User: A phenylalanine, the first of two in a row on a short strand, marks this site on a bacterial Ada DNA repair metal-binding domain-containing protein. The binder is an antibody Fv.

Target: MEWQQSDAARWQAIVARDRGADGAFWYGVVTTGIYCRPHCPSRPRRENVRFFATPEAAQAAGMRPCRRCRPEREHDPCLTPA

Starting binder: VH: EVQLQESGPSLVKPSQTLSLTCSVTGDSITDISLSWIRKFPGNKLEYMGYISYDGDVKYHPSLKSRISITRDTSKNQYYLQLNSVTTEDTATYYCASGIRFVWGAGTTVTVSS VL: DIVLTQSPATLSVTPGDSVSLSCRASQSVYDNLHWYQQKSHESPRLLIKYASERQSGIPSRFSGSGSGTDFTLSINSVETEDFGMYFCQQGWYYPTTFGGGTKLEIK

Computed backbone of the complex, before any changes:
Amino acid sequence: MEWQQSDAARWQAIVARDRGADGAFWYGVVTTGIYCRPHCPSRPRRENVRFFATPEAAQAAGMRPCRRCRPEREHDPCLTPA
Amino acid sequence: EVQLQESGPSLVKPSQTLSLTCSVTGDSITDISLSWIRKFPGNKLEYMGYISYDGDVKYHPSLKSRISITRDTSKNQYYLQLNSVTTEDTATYYCASGIRFVWGAGTTVTVSS
Amino acid sequence: DIVLTQSPATLSVTPGDSVSLSCRASQSVYDNLHWYQQKSHESPRLLIKYASERQSGIPSRFSGSGSGTDFTLSINSVETEDFGMYFCQQGWYYPTTFGGGTKLEIK
């Protein structure tokens, strides 16, 4: 998929809230210190977004997991209604 | 501002446990993720692992069987334990905050008989 | 692990010279690469984060460029306080890794 190949494609997946990108990358917001799954409801500005290949890379950078999309978990709570 | 300072023994014998403390000033320990990094003779840096803001830990796979990172929130202190050391563990040890990009000054530990 | 290769290992210059230090990654880290300066017996100091963002308080003679696998730290008109070790670090993939360093020394 294109979002695996460039930050521009990853940004487009965030704008589109593309659930197909889940698990392919994570993003952190430097102004809040919070990292998220690609389809998180948050609406960050592009200039504040940084990309990570793994949740552990984001956490090593000091980012905290978003409580809505729980990027540190194996399963997205927004995808599992039951 | 956050400031980090490492402390502990400068000499440890082989097979013993290396124990270091990182003291943090300026912020609550619960607001930062803290990493341990070491620099070997010859300037090679190795990331050892972190303890996250909520107390969860993740270790470098090569150290997983020997390493423990913990904290004491009442003292704003973070701890590194490395078991069963050998002379290959001789290094300068640093604690660091990733979000702040701040490192301590480092403490040199020699593992020798 | 992502290997970062820094070159040259040592760079000998006269104050006032302009220099470039190279960091090459074994696979793309996109812009998730940081530069530190470390002088003897001191903590590493962040210079540049995310390839090109100069840290607050760092003189404008320091700049970073590159993306993907090839990154450059530039120092325009080296000053005497600039001598020391320089390291790159990638934060894209866990575990985070570091380059072997470049020693900037007075000629």

How should I read the designs?

Advisor: Structures and effects alike come from computed predictions, not measurements. Numbering is sequential along each chain; H: and L: mark the binder's heavy and light chains, and unprefixed residues are the target's. Each design is compared with the current lead, initially the starting binder.

User: Would Y to R at position L:50, W to I at L:92 and Y to L at L:93 bind weaker or stronger?

Advisor: Much weaker, the prediction says. Originally L:Y50 in CDR-L2 rests against R50, while in CDR-L3 L:W92 covers R10 and F51 through A53, and L:Y93 meets A53 and T54. The variant has no reliable placement, so its contacts cannot explain the drop.

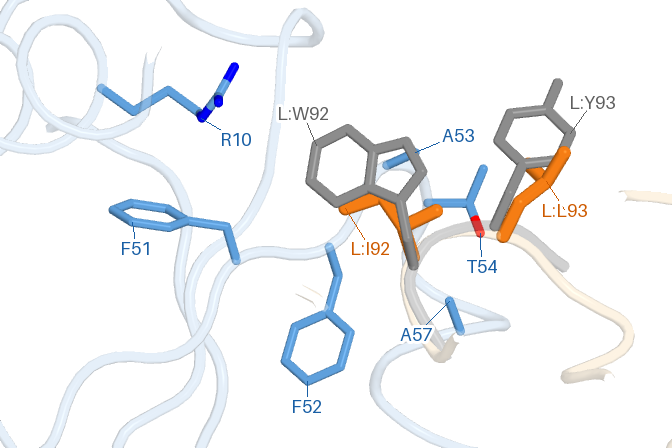
W to I at L:92 and Y to L at L:93 near R10, F51 and A53, with old side chains gray, new ones orange and target residues blue. The close-ups each come from a single predicted structure, whose polar contacts are dashed; a bond that most other predictions lack is treated as absent in the text.

User: What do I to T at position H:99, D to N at L:31 and Y to N at L:94 do to affinity?

Advisor: They reduce predicted affinity. H:T99 in CDR-H3 trades contact with A61 through M63 for a hydrogen bond to G62. L:N31 in CDR-L1 removes a like charge near D7, but L:N94 in CDR-L3 leaves A57 and A60 for T54. Lost nonpolar contact may outweigh the polar gains.

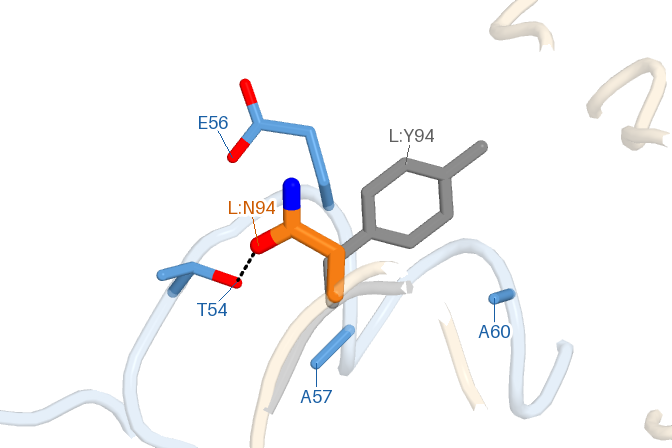
Y to N at L:94, with T54, E56, A57 and A60.

User: How would K to R at position H:58, G to L at L:91 and W to E at L:92 fare?

Advisor: Likely worse than the current lead. H:R58 in CDR-H2 loses lysine's salt bridge to E56, and L:L91 only grazes the target, as glycine does. L:E92 pairs with R10 but abandons F51, suggesting that charge may not replace a ring.

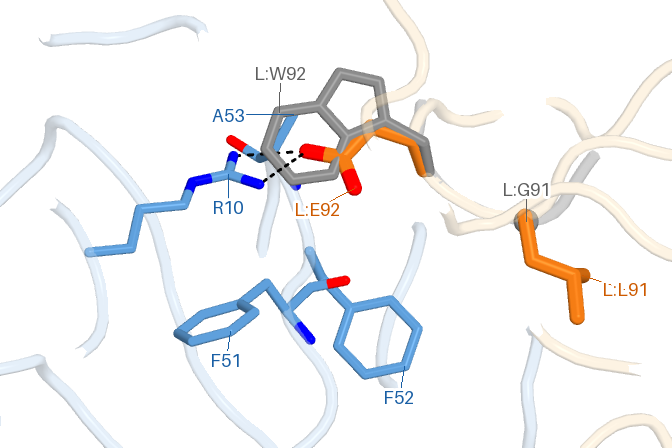
W to E at L:92 and G to L at L:91, with R10, F51 and F52.

User: Does G to D at position H:98 raise, lower or preserve binding?

Advisor: It sharply lowers predicted binding. This CDR-H3 glycine lies close to A60, A61 and G62. No dependable pose emerges with aspartate; plausibly, that tight, uncharged spot cannot accommodate a carboxylate.

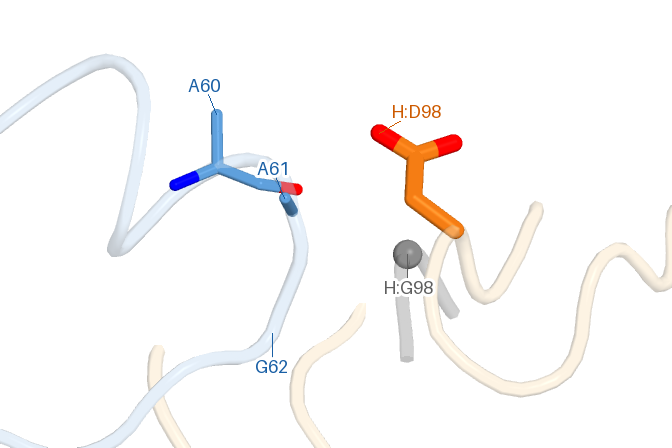
G to D at H:98, beside A60, A61 and G62.

User: Does S to F at position H:33 make a better or worse binder?

Advisor: A worse one, as modelled. The CDR-H1 serine hydrogen-bonds to the Q59 backbone. Phenylalanine touches Q59 and G62 without that bond, and H:I99 loses M63, so bulk may disturb the fit.

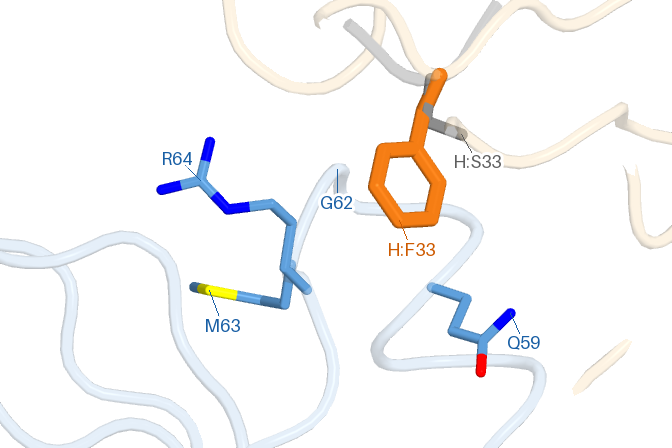
S to F at H:33, with Q59, G62 and M63.

User: Would you expect Y to F at position L:30 to destabilise the complex?

Advisor: No, stability likely stays the same. The CDR-L1 tyrosine hydrogen-bonds to R10 and the Q4 backbone. Phenylalanine simply leans against Q4, Q5 and R10, so those bonds appear dispensable.

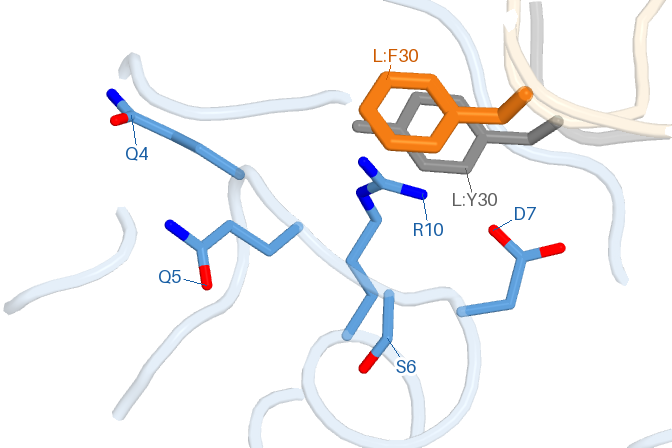
Y to F at L:30, with Q4, D7 and R10.

User: Is binding weaker or stronger with Y to R at position H:50, K to R at H:58 and W to V at L:92?

Advisor: Much weaker, by prediction. Both CDR-H2 arginines form salt bridges with E56, but H:50 gives up its hydrogen bond to Q59, and L:V92 no longer reaches R10 or F51. Either loss could matter.

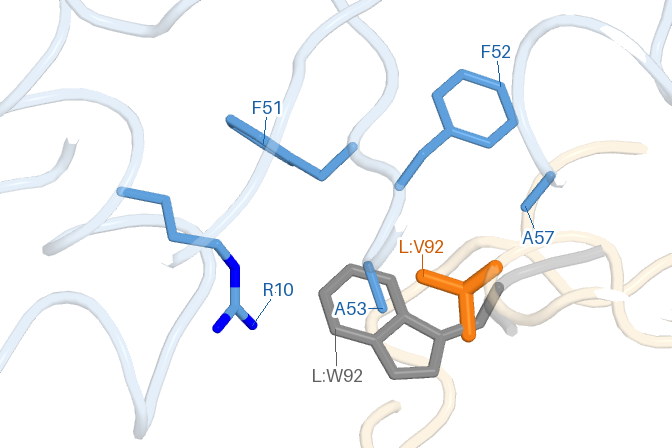
W to V at L:92, with R10, F51, F52 and A53.

User: What happens to affinity with K to A at position H:58, G to A at H:98 and Y to F at L:94?

Advisor: Predicted affinity rises, and all three mutations enter the current lead. H:A98 settles against A61, and L:F94 keeps tyrosine's contacts with E56, A57 and A60. The H:58 salt bridge goes, as do backbone bonds to Q59 and A61. A snugger nonpolar fit may compensate, though no mutation can be credited alone.

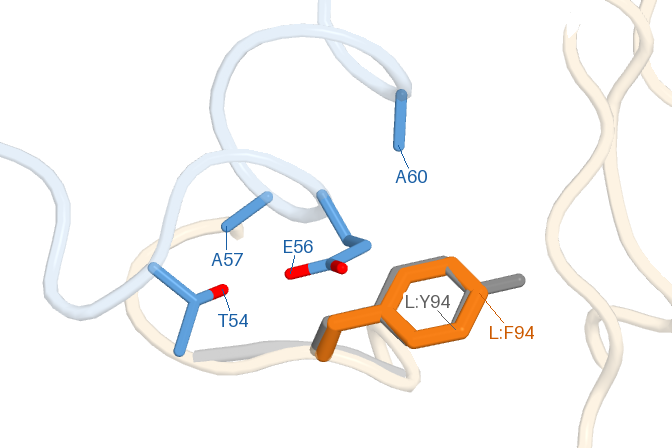
Y to F at L:94, with E56, A57 and A60.

User: Were the binder to carry E to D at position L:53, how would it fare?

Advisor: Likely on par, so the current lead stays. Either acid at this CDR-L2 position forms a salt bridge with R50, whose flexible side chain presumably accommodates both lengths.

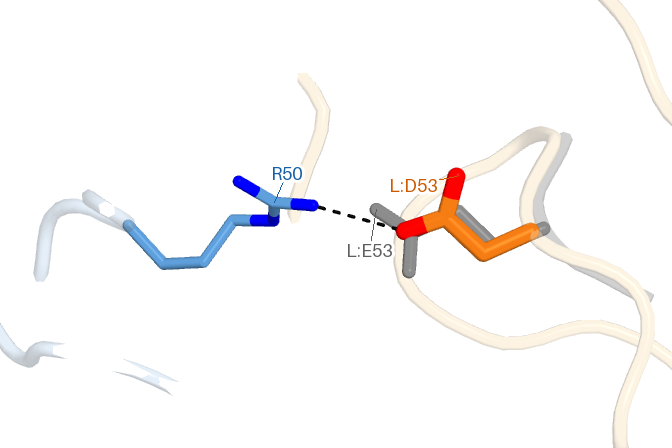
E to D at L:53, opposite R50.

User: Does W to Y at position L:92 raise, lower or preserve binding?

Advisor: It raises computed binding and joins the current lead. Tyrosine keeps tryptophan's contacts with F51 through A53, including the backbone bond to A53, and now hydrogen-bonds to R10. The smaller ring may fit more comfortably.

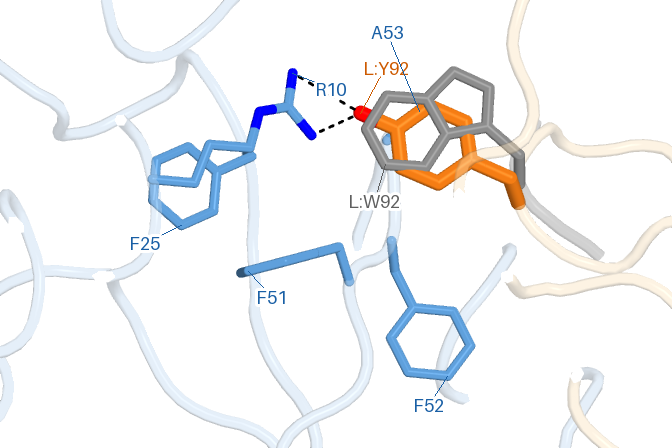
W to Y at L:92, with R10, F51, F52 and A53.

User: Do T to W at position H:30, Y to F at L:30 and N to D at L:32 make a better or worse binder?

Advisor: A worse one, in the prediction. H:W30 in CDR-H1 finds no stable partner, where threonine brushes R64, and L:F30 again sheds tyrosine's hydrogen bonds. L:D32 in CDR-L1 loses asparagine's bond to the F51 backbone, a plausible cost since aspartate's side chain cannot donate one.

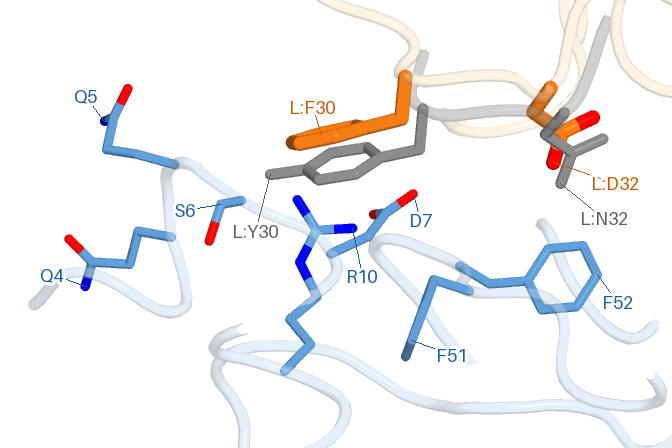
Y to F at L:30 and N to D at L:32, with R10, F51 and F52.

User: Would I to L at position H:99 destabilise the complex?

Advisor: No, its predicted stability is about unchanged, and isoleucine stays. Isoleucine sits against G62, whereas leucine only skims A61 and G62, so exact shape seems unimportant between these two.

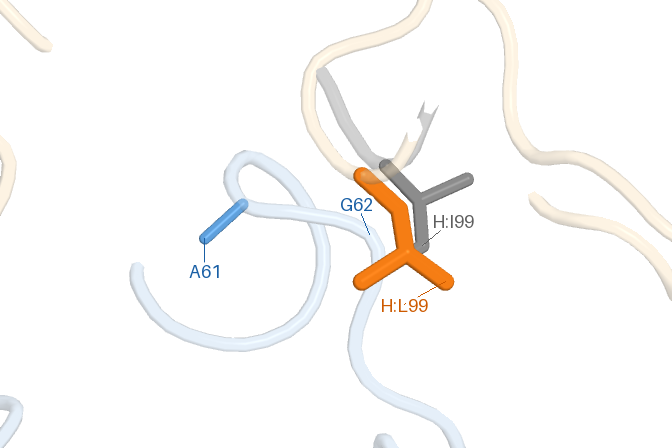
I to L at H:99, near A61 and G62.

User: Would F to P at position L:94 bind weaker or stronger?

Advisor: Far weaker, most likely, going by the prediction. Proline keeps E56 and A57 and adds T54, but loses A60. It probably covers too little of the helix and may also constrain CDR-L3.

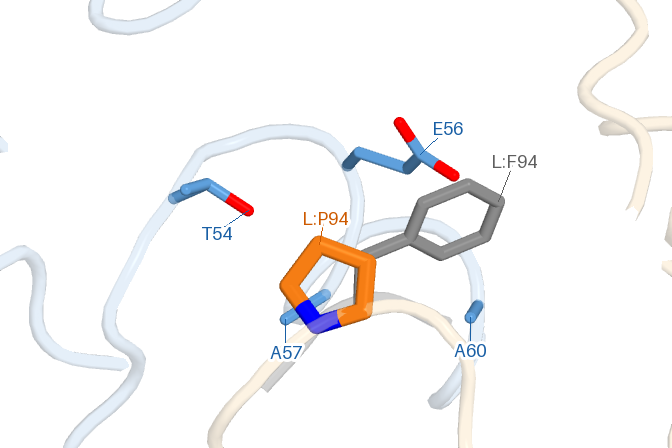
F to P at L:94, with T54, E56, A57 and A60.

User: What does Y to S at position L:30 do to affinity?

Advisor: It raises modelled affinity, and serine enters the current lead. Tyrosine's contacts with Q4, S6, D7 and R10 give way to a hydrogen bond with D7. A short polar side chain seems to suit this acidic neighbour better than a ring.

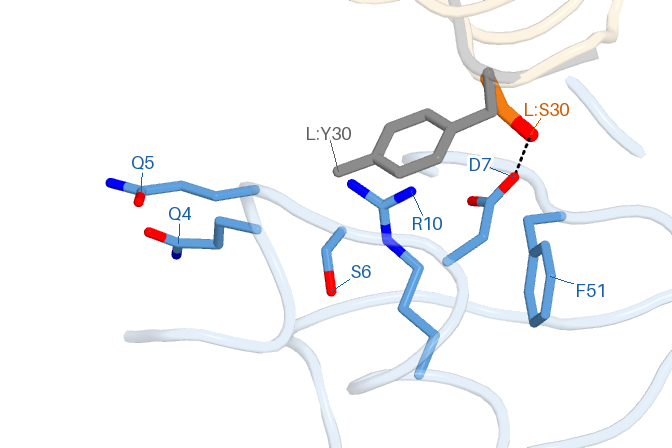
Y to S at L:30, with Q4, D7 and R10.

User: How would N to T at position L:32, Y to V at L:92 and F to V at L:94 fare?

Advisor: Likely far worse than the current lead. L:T32 loses the F51 backbone bond, L:V92 loses R10 and F51, and L:V94 loses A60. These short, branched side chains apparently leave the site underfilled, though their separate costs are unknown.

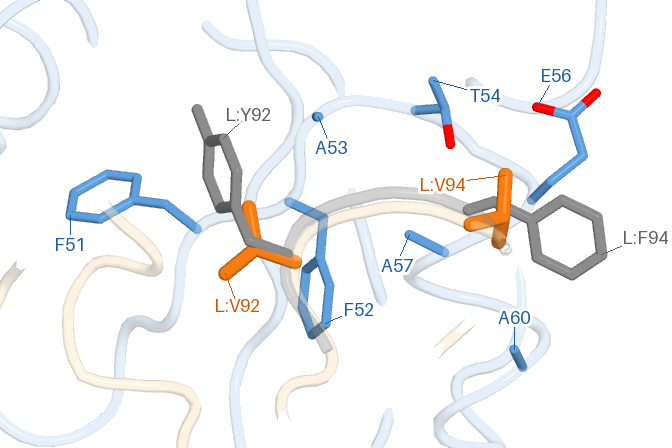
Y to V at L:92 and F to V at L:94, with F51, A53 and A60.

User: Do Y to E at position H:50, Y to F at L:50 and Y to W at L:92 raise, lower or preserve binding?

Advisor: They lower predicted binding. H:E50 loses the Q59 hydrogen bond and puts a negative charge near E56, while L:F50 still meets R50. L:W92 trades the R10 hydrogen bond for simple contact, undoing an earlier favorable mutation, so it probably shares the blame.

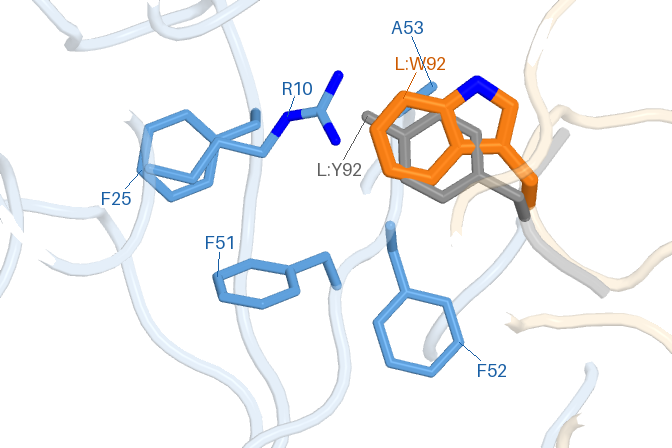
Y to W at L:92, with R10, F51, F52 and A53.

User: Is the binder better or worse with Y to M at position H:50, D to Y at H:56 and Y to G at L:92?

Advisor: Much worse, as computed. H:Y56 in CDR-H2 gains a hydrogen bond to E56, but H:M50 loses the one to Q59. L:G92 keeps only the backbone bond to A53, probably leaving the phenylalanine pair uncovered.

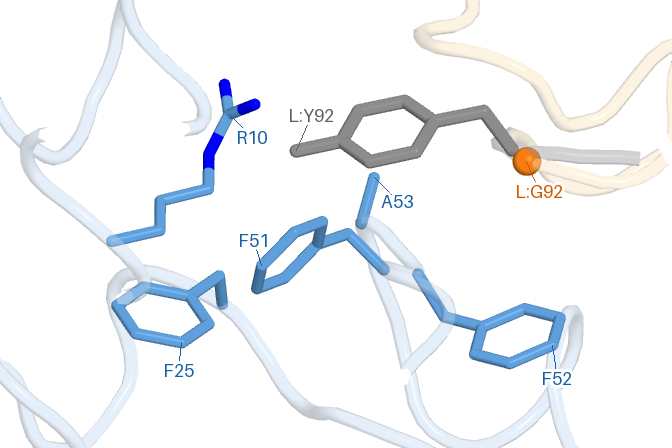
Y to G at L:92, with R10, F51, F52 and A53.

User: Would you expect Y to F at position L:92 to destabilise the complex?

Advisor: No, stability likely stays the same, and tyrosine remains. Phenylalanine covers F51 through A53 and touches R10 without hydrogen-bonding to it. The ring therefore seems to matter more than the hydroxyl.

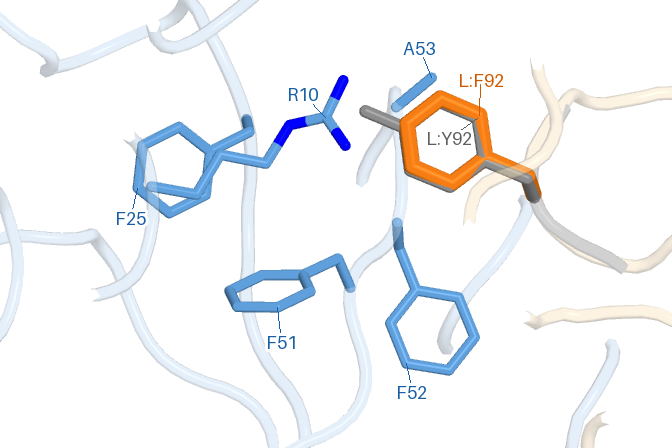
Y to F at L:92, with R10, F51, F52 and A53.

User: Which design comes out best overall?

Advisor: The one combining H:A58, H:A98, L:S30, L:Y92 and L:F94. It has a confidently modelled interface and is predicted to bind far better than the start.

Final binder: VH: EVQLQESGPSLVKPSQTLSLTCSVTGDSITDISLSWIRKFPGNKLEYMGYISYDGDVAYHPSLKSRISITRDTSKNQYYLQLNSVTTEDTATYYCASAIRFVWGAGTTVTVSS VL: DIVLTQSPATLSVTPGDSVSLSCRASQSVSDNLHWYQQKSHESPRLLIKYASERQSGIPSRFSGSGSGTDFTLSINSVETEDFGMYFCQQGYYFPTTFGGGTKLEIK

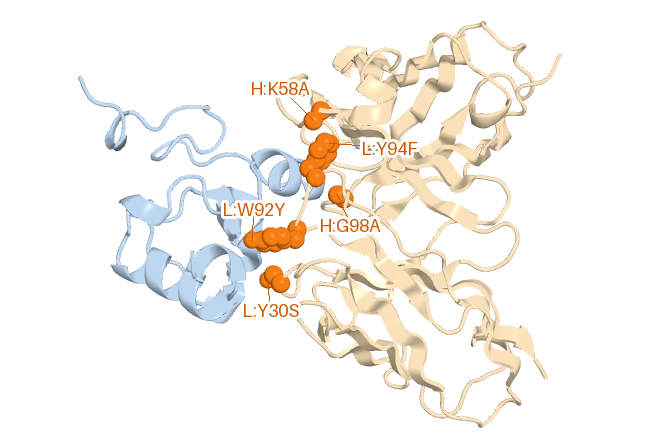
The whole final complex, with the target pale blue, the binder pale orange and the changed side chains as orange spheres.

User: What does this target want from a binder?

Advisor: The predictions favor rings in CDR-L3: tyrosine or phenylalanine at L:92 over F51 through A53, and phenylalanine at L:94 along E56, A57 and A60. They favor small residues nearby, with serine at L:30 facing D7, serine at H:33 and alanine at H:98 against A61.

The best design also keeps H:Y50 bonded to Q59, L:N32 bonded to the F51 backbone and an acid at L:53 opposite R50, although H:50 and L:32 are only varied alongside other positions.

The predictions argue against aspartate at H:98, phenylalanine at H:33 and proline at L:94. Every design without a ring at L:92 or L:94 also fares worse, even when it adds salt bridges or hydrogen bonds.